Designing a minibinder for the putative HNH nuclease YajD

A surface that mixes oily and polar side chains poses a chemical problem: a binder must cover the hydrocarbon without stranding charges and amides away from water. This site on the putative HNH nuclease YajD from Weissella is such a surface.

Target sequence: MPRVHRCYYHDCRKTVSLGERYCDEHAGLIQRNTQSDKDYDNRRHRDVERDNRHRFYKSKPWRKLRLIILDRDMNLCQYCALNNRVTVADMVDHIVPREVDESMELEADNLVASCNSCHRLKQDWEQRHYGTGQRNKLDSNAILIKDIHFIKEVFKDAKN

Starting binder, 64 residues: MPKKEFVEFVLREAKKLGLEVTVADFPEVARVYERVAGEIDGEYDPRAAEAVKAVLRRLAEERR

This is the structural model for those sequences.
Amino acid sequence: MPRVHRCYYHDCRKTVSLGERYCDEHAGLIQRNTQSDKDYDNRRHRDVERDNRHRFYKSKPWRKLRLIILDRDMNLCQYCALNNRVTVADMVDHIVPREVDESMELEADNLVASCNSCHRLKQDWEQRHYGTGQRNKLDSNAILIKDIHFIKEVFKDAKN
Amino acid sequence: MPKKEFVEFVLREAKKLGLEVTVADFPEVARVYERVAGEIDGEYDPRAAEAVKAVLRRLAEERR
Repeated sequence: MPRVHRCYYHDCRKTVSLGERYCDEHAGLIQRNTQSDKDYDNRRHRDVERDNRHRFYKSKPWRKLRLIILDRDMNLCQYCALNNRVTVADMVDHIVPREVDESMELEADNLVASCNSCHRLKQDWEQRHYGTGQRNKLDSNAILIKDIHFIKEVFKDAKN
Repeated sequence: MPKKEFVEFVLREAKKLGLEVTVADFPEVARVYERVAGEIDGEYDPRAAEAVKAVLRRLAEERR
């Protein structure tokens, strides 16, 4: 009689060997939380990733470039401008997200001033197009969108 | 004034006039303020602010 138990993922009905917590489908999504010892290591990994993002945005090269981009864009949201709306920018956004391609993280042509509303819409679109986001898997086949005119429709319903 | 506050000022004054400012308007409006004040990022210049308001009023009249 094979020794098995159910996958520990909520509502999953697949069976797995007694040495495993998750089926193949769910192991990739919550690998950080699959075992008690691995849960501890996974929390430390998430802390490192969060700290790395924090260090980038506090870095002098970023802070200087952010001011240059805000000045270049006249403190106007460039995503709103695609739809002829004039909106004060709140932040500087990476057109291709750092999560997708870090080599462009300090390239001025990959940066635009954005309002918070457009930034949130952009993040939602990025999750669908690239697979970005904490619980998602990156799609290595996704075409990099480097020209914001191709995604003008993403920003039509931004609220200012 | 900080450039962000300048943009907010322009939008606030345009709203009073019922004017919908376009992206193309901002370089010209910014140049008007800079011509009088010397720079936007400096101390607030009331004469430059009045010059900007005058330009916005002209635009509002033209676009009625």

The target offers nonpolar M74, L76, A81, V86 and V88 among polar D71, N75, N84 and R85. D71 and A81 lie in helices, the rest in loops. Every complex here is a computed model, and every binding outcome is a prediction drawn from such models, not a measurement. Each candidate makes swaps in the best binder so far, called the working design, and is compared with it.

1. Problem: Assess whether K3T, K4Y and P27N together damage predicted binding. Solution: They don't; it improves greatly, and this becomes the working design. In binder helix 1, T3 gives up a salt bridge to target D71 and only grazes M74 and N75. Y4 loses the bridge to target D90 but keeps V88 and adds N75. In helix 2, N27 lacks proline's contact with target M74. Elsewhere, binder V21 now meets target V86, T22 meets N84, and V23 makes a backbone hydrogen bond to N84. These gains may outweigh the losses, but no single swap can be credited.

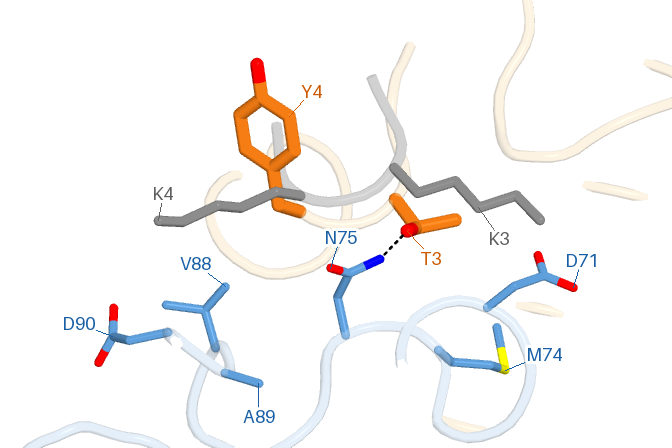
K4Y and K3T near target D71, M74, N75, V88 and D90, with old side chains gray, new ones orange and target residues blue. Each close-up shows one of several predicted models, with close polar atoms joined by dashes; the description keeps to bonds found in a majority of the models.

2. Problem: Would you expect T3Y with V23M to loosen the binder's hold? Solution: Yes, the modelled hold loosens sharply. Y3 rests against target D71, M74 and N75, and M23 adds target V86 to valine's contacts, while binder V21 loses V86. The longer methionine may displace its neighbor, though the tyrosine could also be responsible.

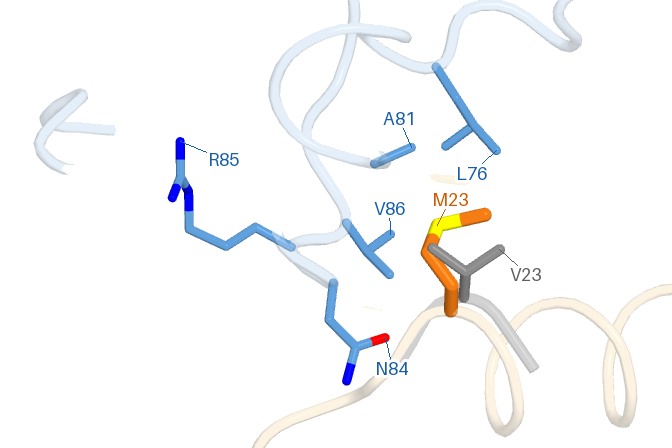
V23M beside target A81, N84 and V86.

3. Problem: Is predicted binding preserved, improved, or reduced following F26Y? Solution: Reduced. In binder helix 2, F26 lies against target M74, L76 and V86, whereas tyrosine keeps only L76 and V86. Its hydroxyl lengthens the ring and may be hard to accommodate among these nonpolar side chains.

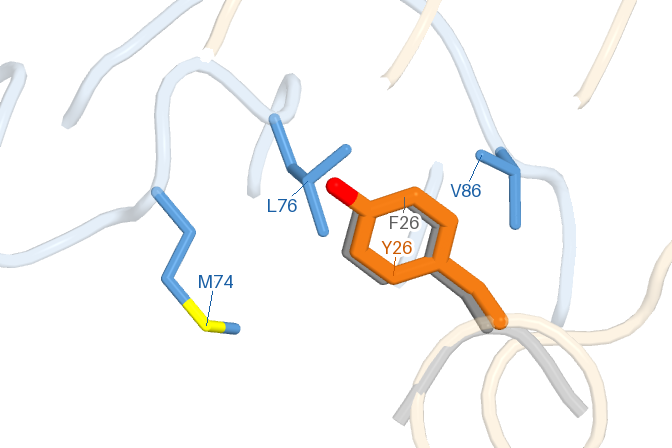
F26Y beside target M74, L76 and V86.

4. Problem: Should the T3K candidate be considered a downgrade from the working design? Solution: No, it is predicted to be essentially a lateral move, and T3 stays. Where threonine only brushes the target, lysine lies against D71 and M74, forming a salt bridge with D71 and a hydrogen bond to its backbone. The cost of drawing charges out of water may cancel the benefit.

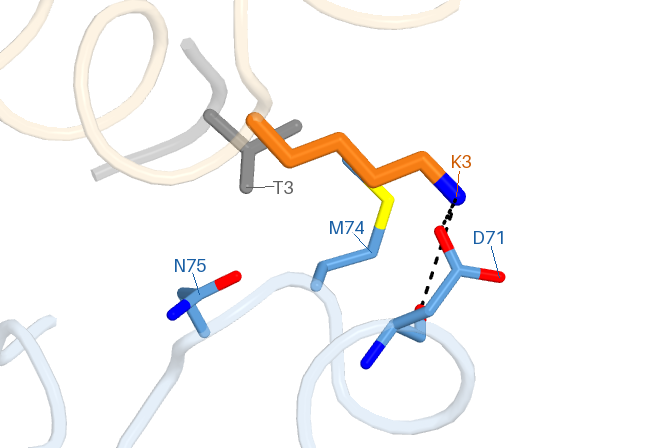
T3K beside target D71, M74 and N75.

5. Problem: If we introduce Y4Q and A30Y, should we expect the binder to improve? Solution: No, expect no meaningful change; neither swap is kept. Q4 holds target V88 but loses N75, and binder position 30 makes no lasting contact with either side chain. Binder M1 gains target D71, and P2 gains M74 and a backbone hydrogen bond to N75, while binder F26 loses M74. These shifts may offset one another.

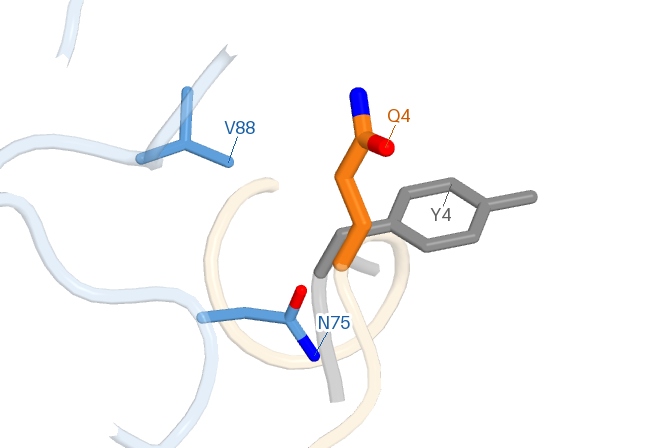
Y4Q beside target N75 and V88.

6. Problem: Assess whether A30G damages binding to the target. Solution: It does; predicted binding suffers. Neither residue touches the target consistently, so contacts do not explain the result. Glycine favors helices less than alanine does and may destabilize binder helix 2, which carries V23 and F26.

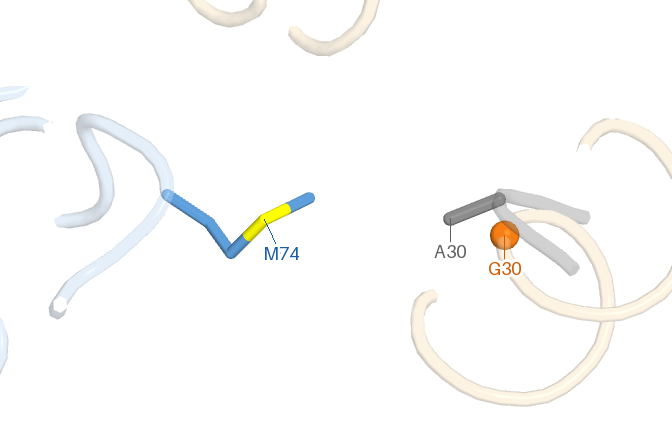
A30G shown with target M74.

7. Problem: Would you expect Y4H, T22Y and V23S to loosen the binder's hold? Solution: Yes, the predicted hold is far looser. In the working design, Y4 touches target N75 and V88, loop residue T22 touches N84, and V23 touches A81 and N84. The candidate cannot be placed reliably, so its contacts are unknown. Losing valine's nonpolar surface is one possible cause among the three swaps.

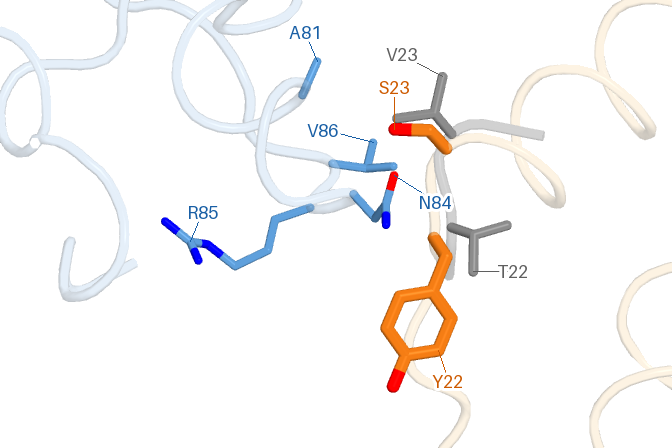
V23S and T22Y beside target A81, N84, R85 and V86.

8. Problem: Is predicted binding preserved, improved, or reduced following Y4K? Solution: Improved, and K4 enters the working design. Lysine rests on target N75 and V88 just as tyrosine does, so the contacts leave the gain unexplained. Its flexible hydrocarbon stem may cover V88 comfortably while its charged tip stays in water.

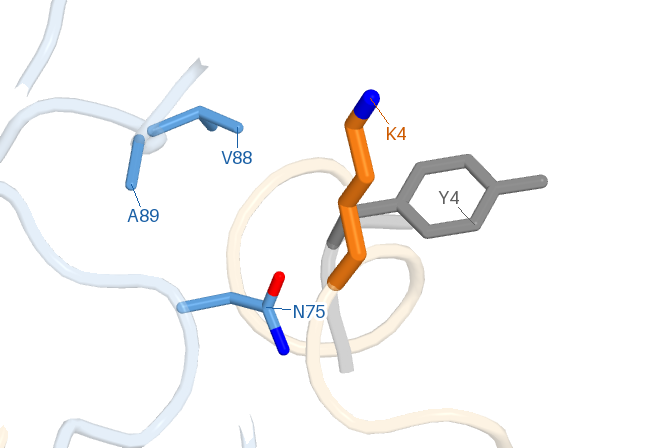
Y4K beside target N75, V88 and A89.

9. Problem: We would like to know whether L11F is a downgrade from the working design. Solution: Yes, a large predicted downgrade. L11, in binder helix 1, sits against target V86, but with phenylalanine no dependable binding arrangement emerges. The larger, rigid ring probably fits poorly in the space that leucine fills.

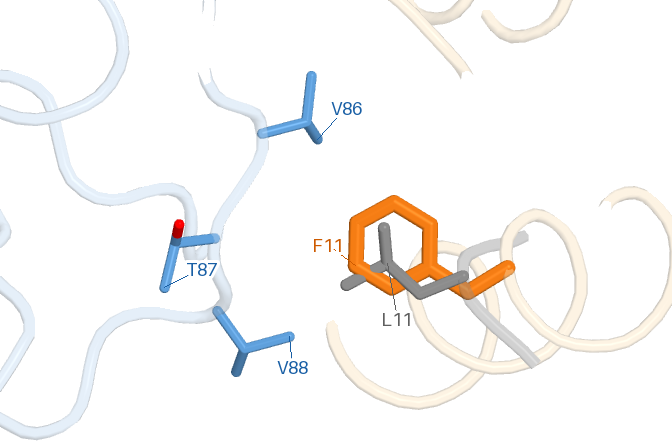
L11F beside target V86, T87 and V88.

10. Problem: If we introduce T3K and V23L, should we expect improvement? Solution: No, expect little change, and the working design stands. T3 by now rests on target M74; K3 keeps that contact and adds its salt bridge and hydrogen bond to D71. L23 retains the backbone hydrogen bond to target N84 but loses valine's packing against A81 and N84. A backbone bond can outlast a change of side chain, which may explain the tolerance.

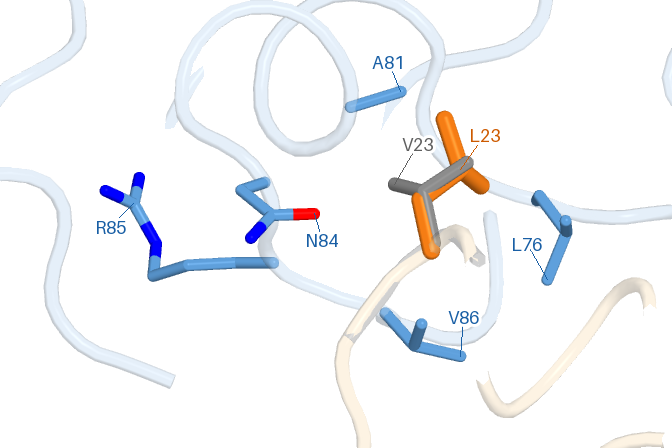
V23L beside target A81, N84 and V86.

11. Problem: Assess whether V7I, L11W and F26L damage binding. Solution: They do; predicted binding suffers badly. In the working design, V7 in helix 1 covers target L76 and V88, L11 covers V86, and F26 spans M74, L76 and V86. The candidate's placement is too uncertain to assign contacts. Crowding by W11 would agree with L11F, but the effects cannot be separated.

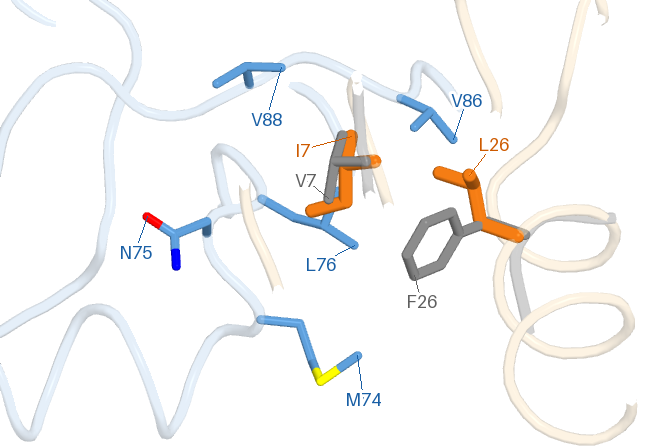
V7I and F26L, laid onto the earlier design's pose, beside target M74, L76, V86 and V88.

12. Problem: Would you expect V7I, V23K and D41R to loosen the binder's hold? Solution: Yes, the computed hold loosens greatly. In a binder loop, R41 turns a like-charge approach to target D71 into a salt bridge, and I7 adds target N75 to L76 and V88. However, K23 keeps only the backbone bond to target N84, while binder V21 loses target V86 and F26 loses M74. Disturbed nonpolar packing may cost more than the new charge pair returns.

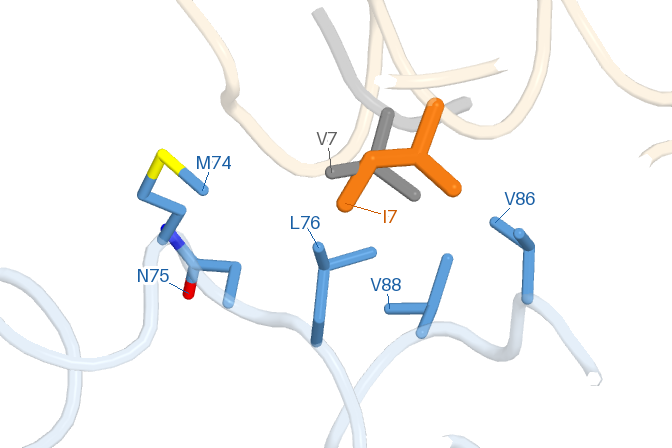
V7I beside target N75, L76 and V88.

13. Problem: Is predicted binding preserved, improved, or reduced following V7W? Solution: Greatly reduced. Valine nestles against target L76 and V88, whereas the tryptophan candidate has no trustworthy placement. The bulky indole probably keeps helix 1 from approaching closely.

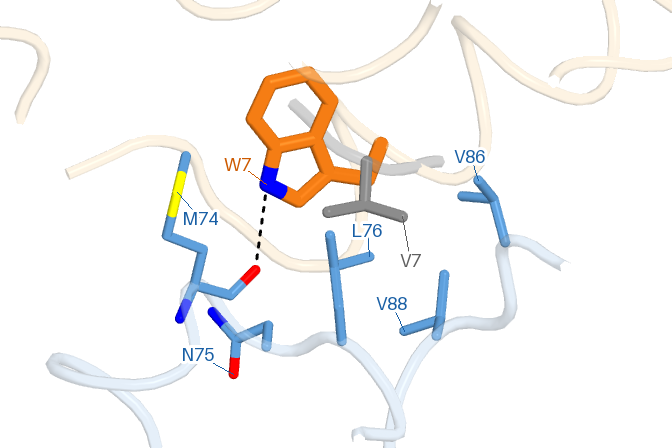
V7W beside target L76, V86 and V88.

14. Problem: Should the candidate with L11H, V21A and V23F count as a downgrade? Solution: Yes, a severe one in the prediction. Binder L11 and V21 normally share target V86, with V23 against A81 and N84, and the new contacts cannot be modelled with confidence. Added polarity at 11, a shorter side chain at 21 or extra bulk at 23 could each spoil this cluster.

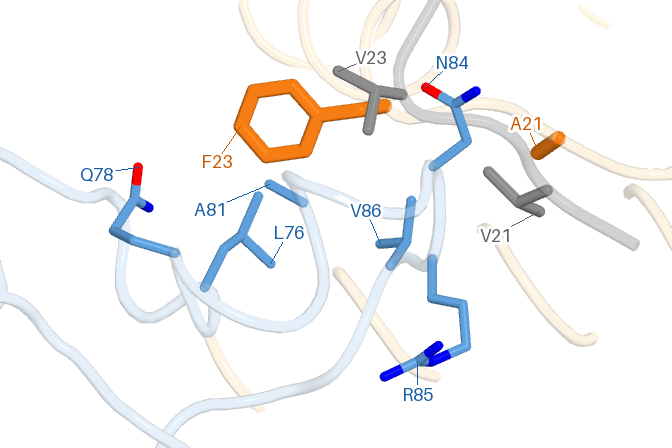
V23F and V21A beside target A81, N84 and V86.

15. Problem: If we introduce T3K and N27F, should we expect the binder to improve? Solution: Yes, improvement is expected, and both swaps join the working design. K3 keeps target M74 and again bonds to D71. F27 settles on target M74 and L76, where asparagine has no lasting contact. Since T3K changes little in earlier candidates, the added nonpolar cover is the likelier cause, although this pair does not isolate it.

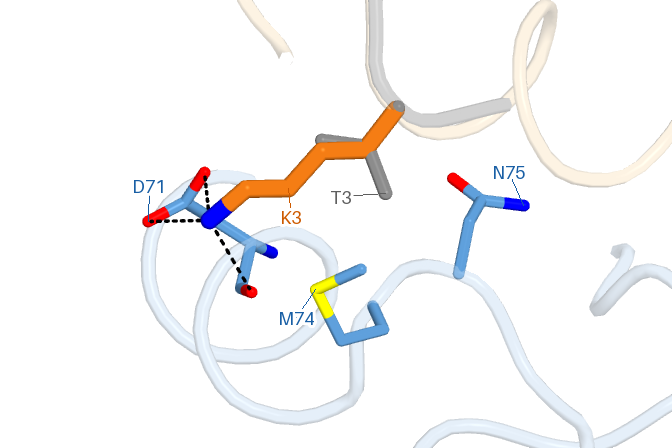
T3K shown with target D71, M74 and N75.

16. Problem: Assess whether V21I, F26H and E61A damage binding. Solution: They don't; predicted binding is about stable, and the swaps are not kept. I21 preserves the contact with target V86, and H26 keeps L76 and V86 but loses M74. Binder position 61, in helix 3, has no persistent target contact either way. A compact ring may suffice at 26, unless the other swaps mask a cost.

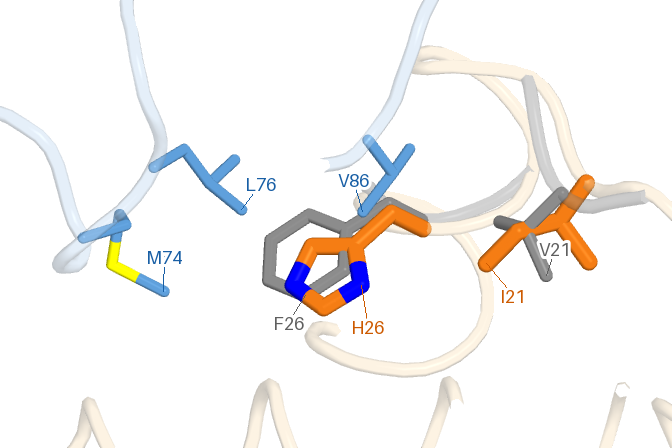
F26H and V21I beside target M74, L76 and V86.

The best design overall is candidate 15: MPKKEFVEFVLREAKKLGLEVTVADFFEVARVYERVAGEIDGEYDPRAAEAVKAVLRRLAEERR

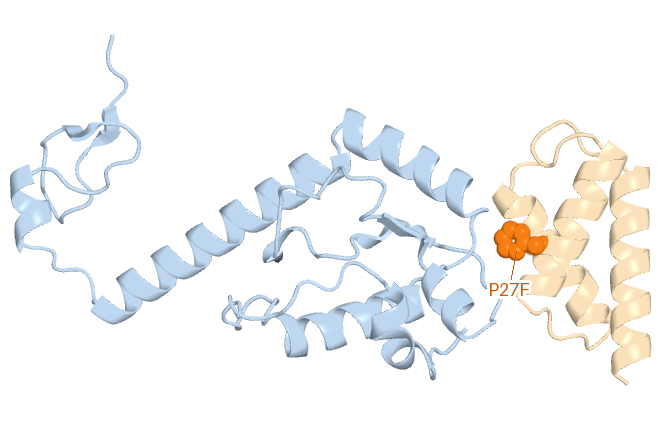
The final complex, with the target pale blue, the binder pale orange and the side chain that differs from the start as orange spheres.

With both starting lysines restored, the only net swap is P27F. That alone yields far better predicted binding than the start, with a confidently modelled interface.

For this target, the predictions favor a closely fitted nonpolar face. Binder V7 covers target L76 and V88, L11 and V21 share V86, and V23 meets A81 and N84, all with modest aliphatic side chains. Phenylalanines at binder positions 26 and 27 cover target M74 and L76, with F26 also reaching V86. At the rim, binder T22 and the backbone hydrogen bond from V23 engage target N84, and lysine is preferred to tyrosine at 4. Binder K3 pairs with target D71, though threonine does about as well in a direct comparison.

The predictions argue against large rings at binder positions 7 and 11, tyrosine at 26 and glycine at 30. Less certainly, they also disfavor gaining polar contacts at the expense of packing around target A81 and V86.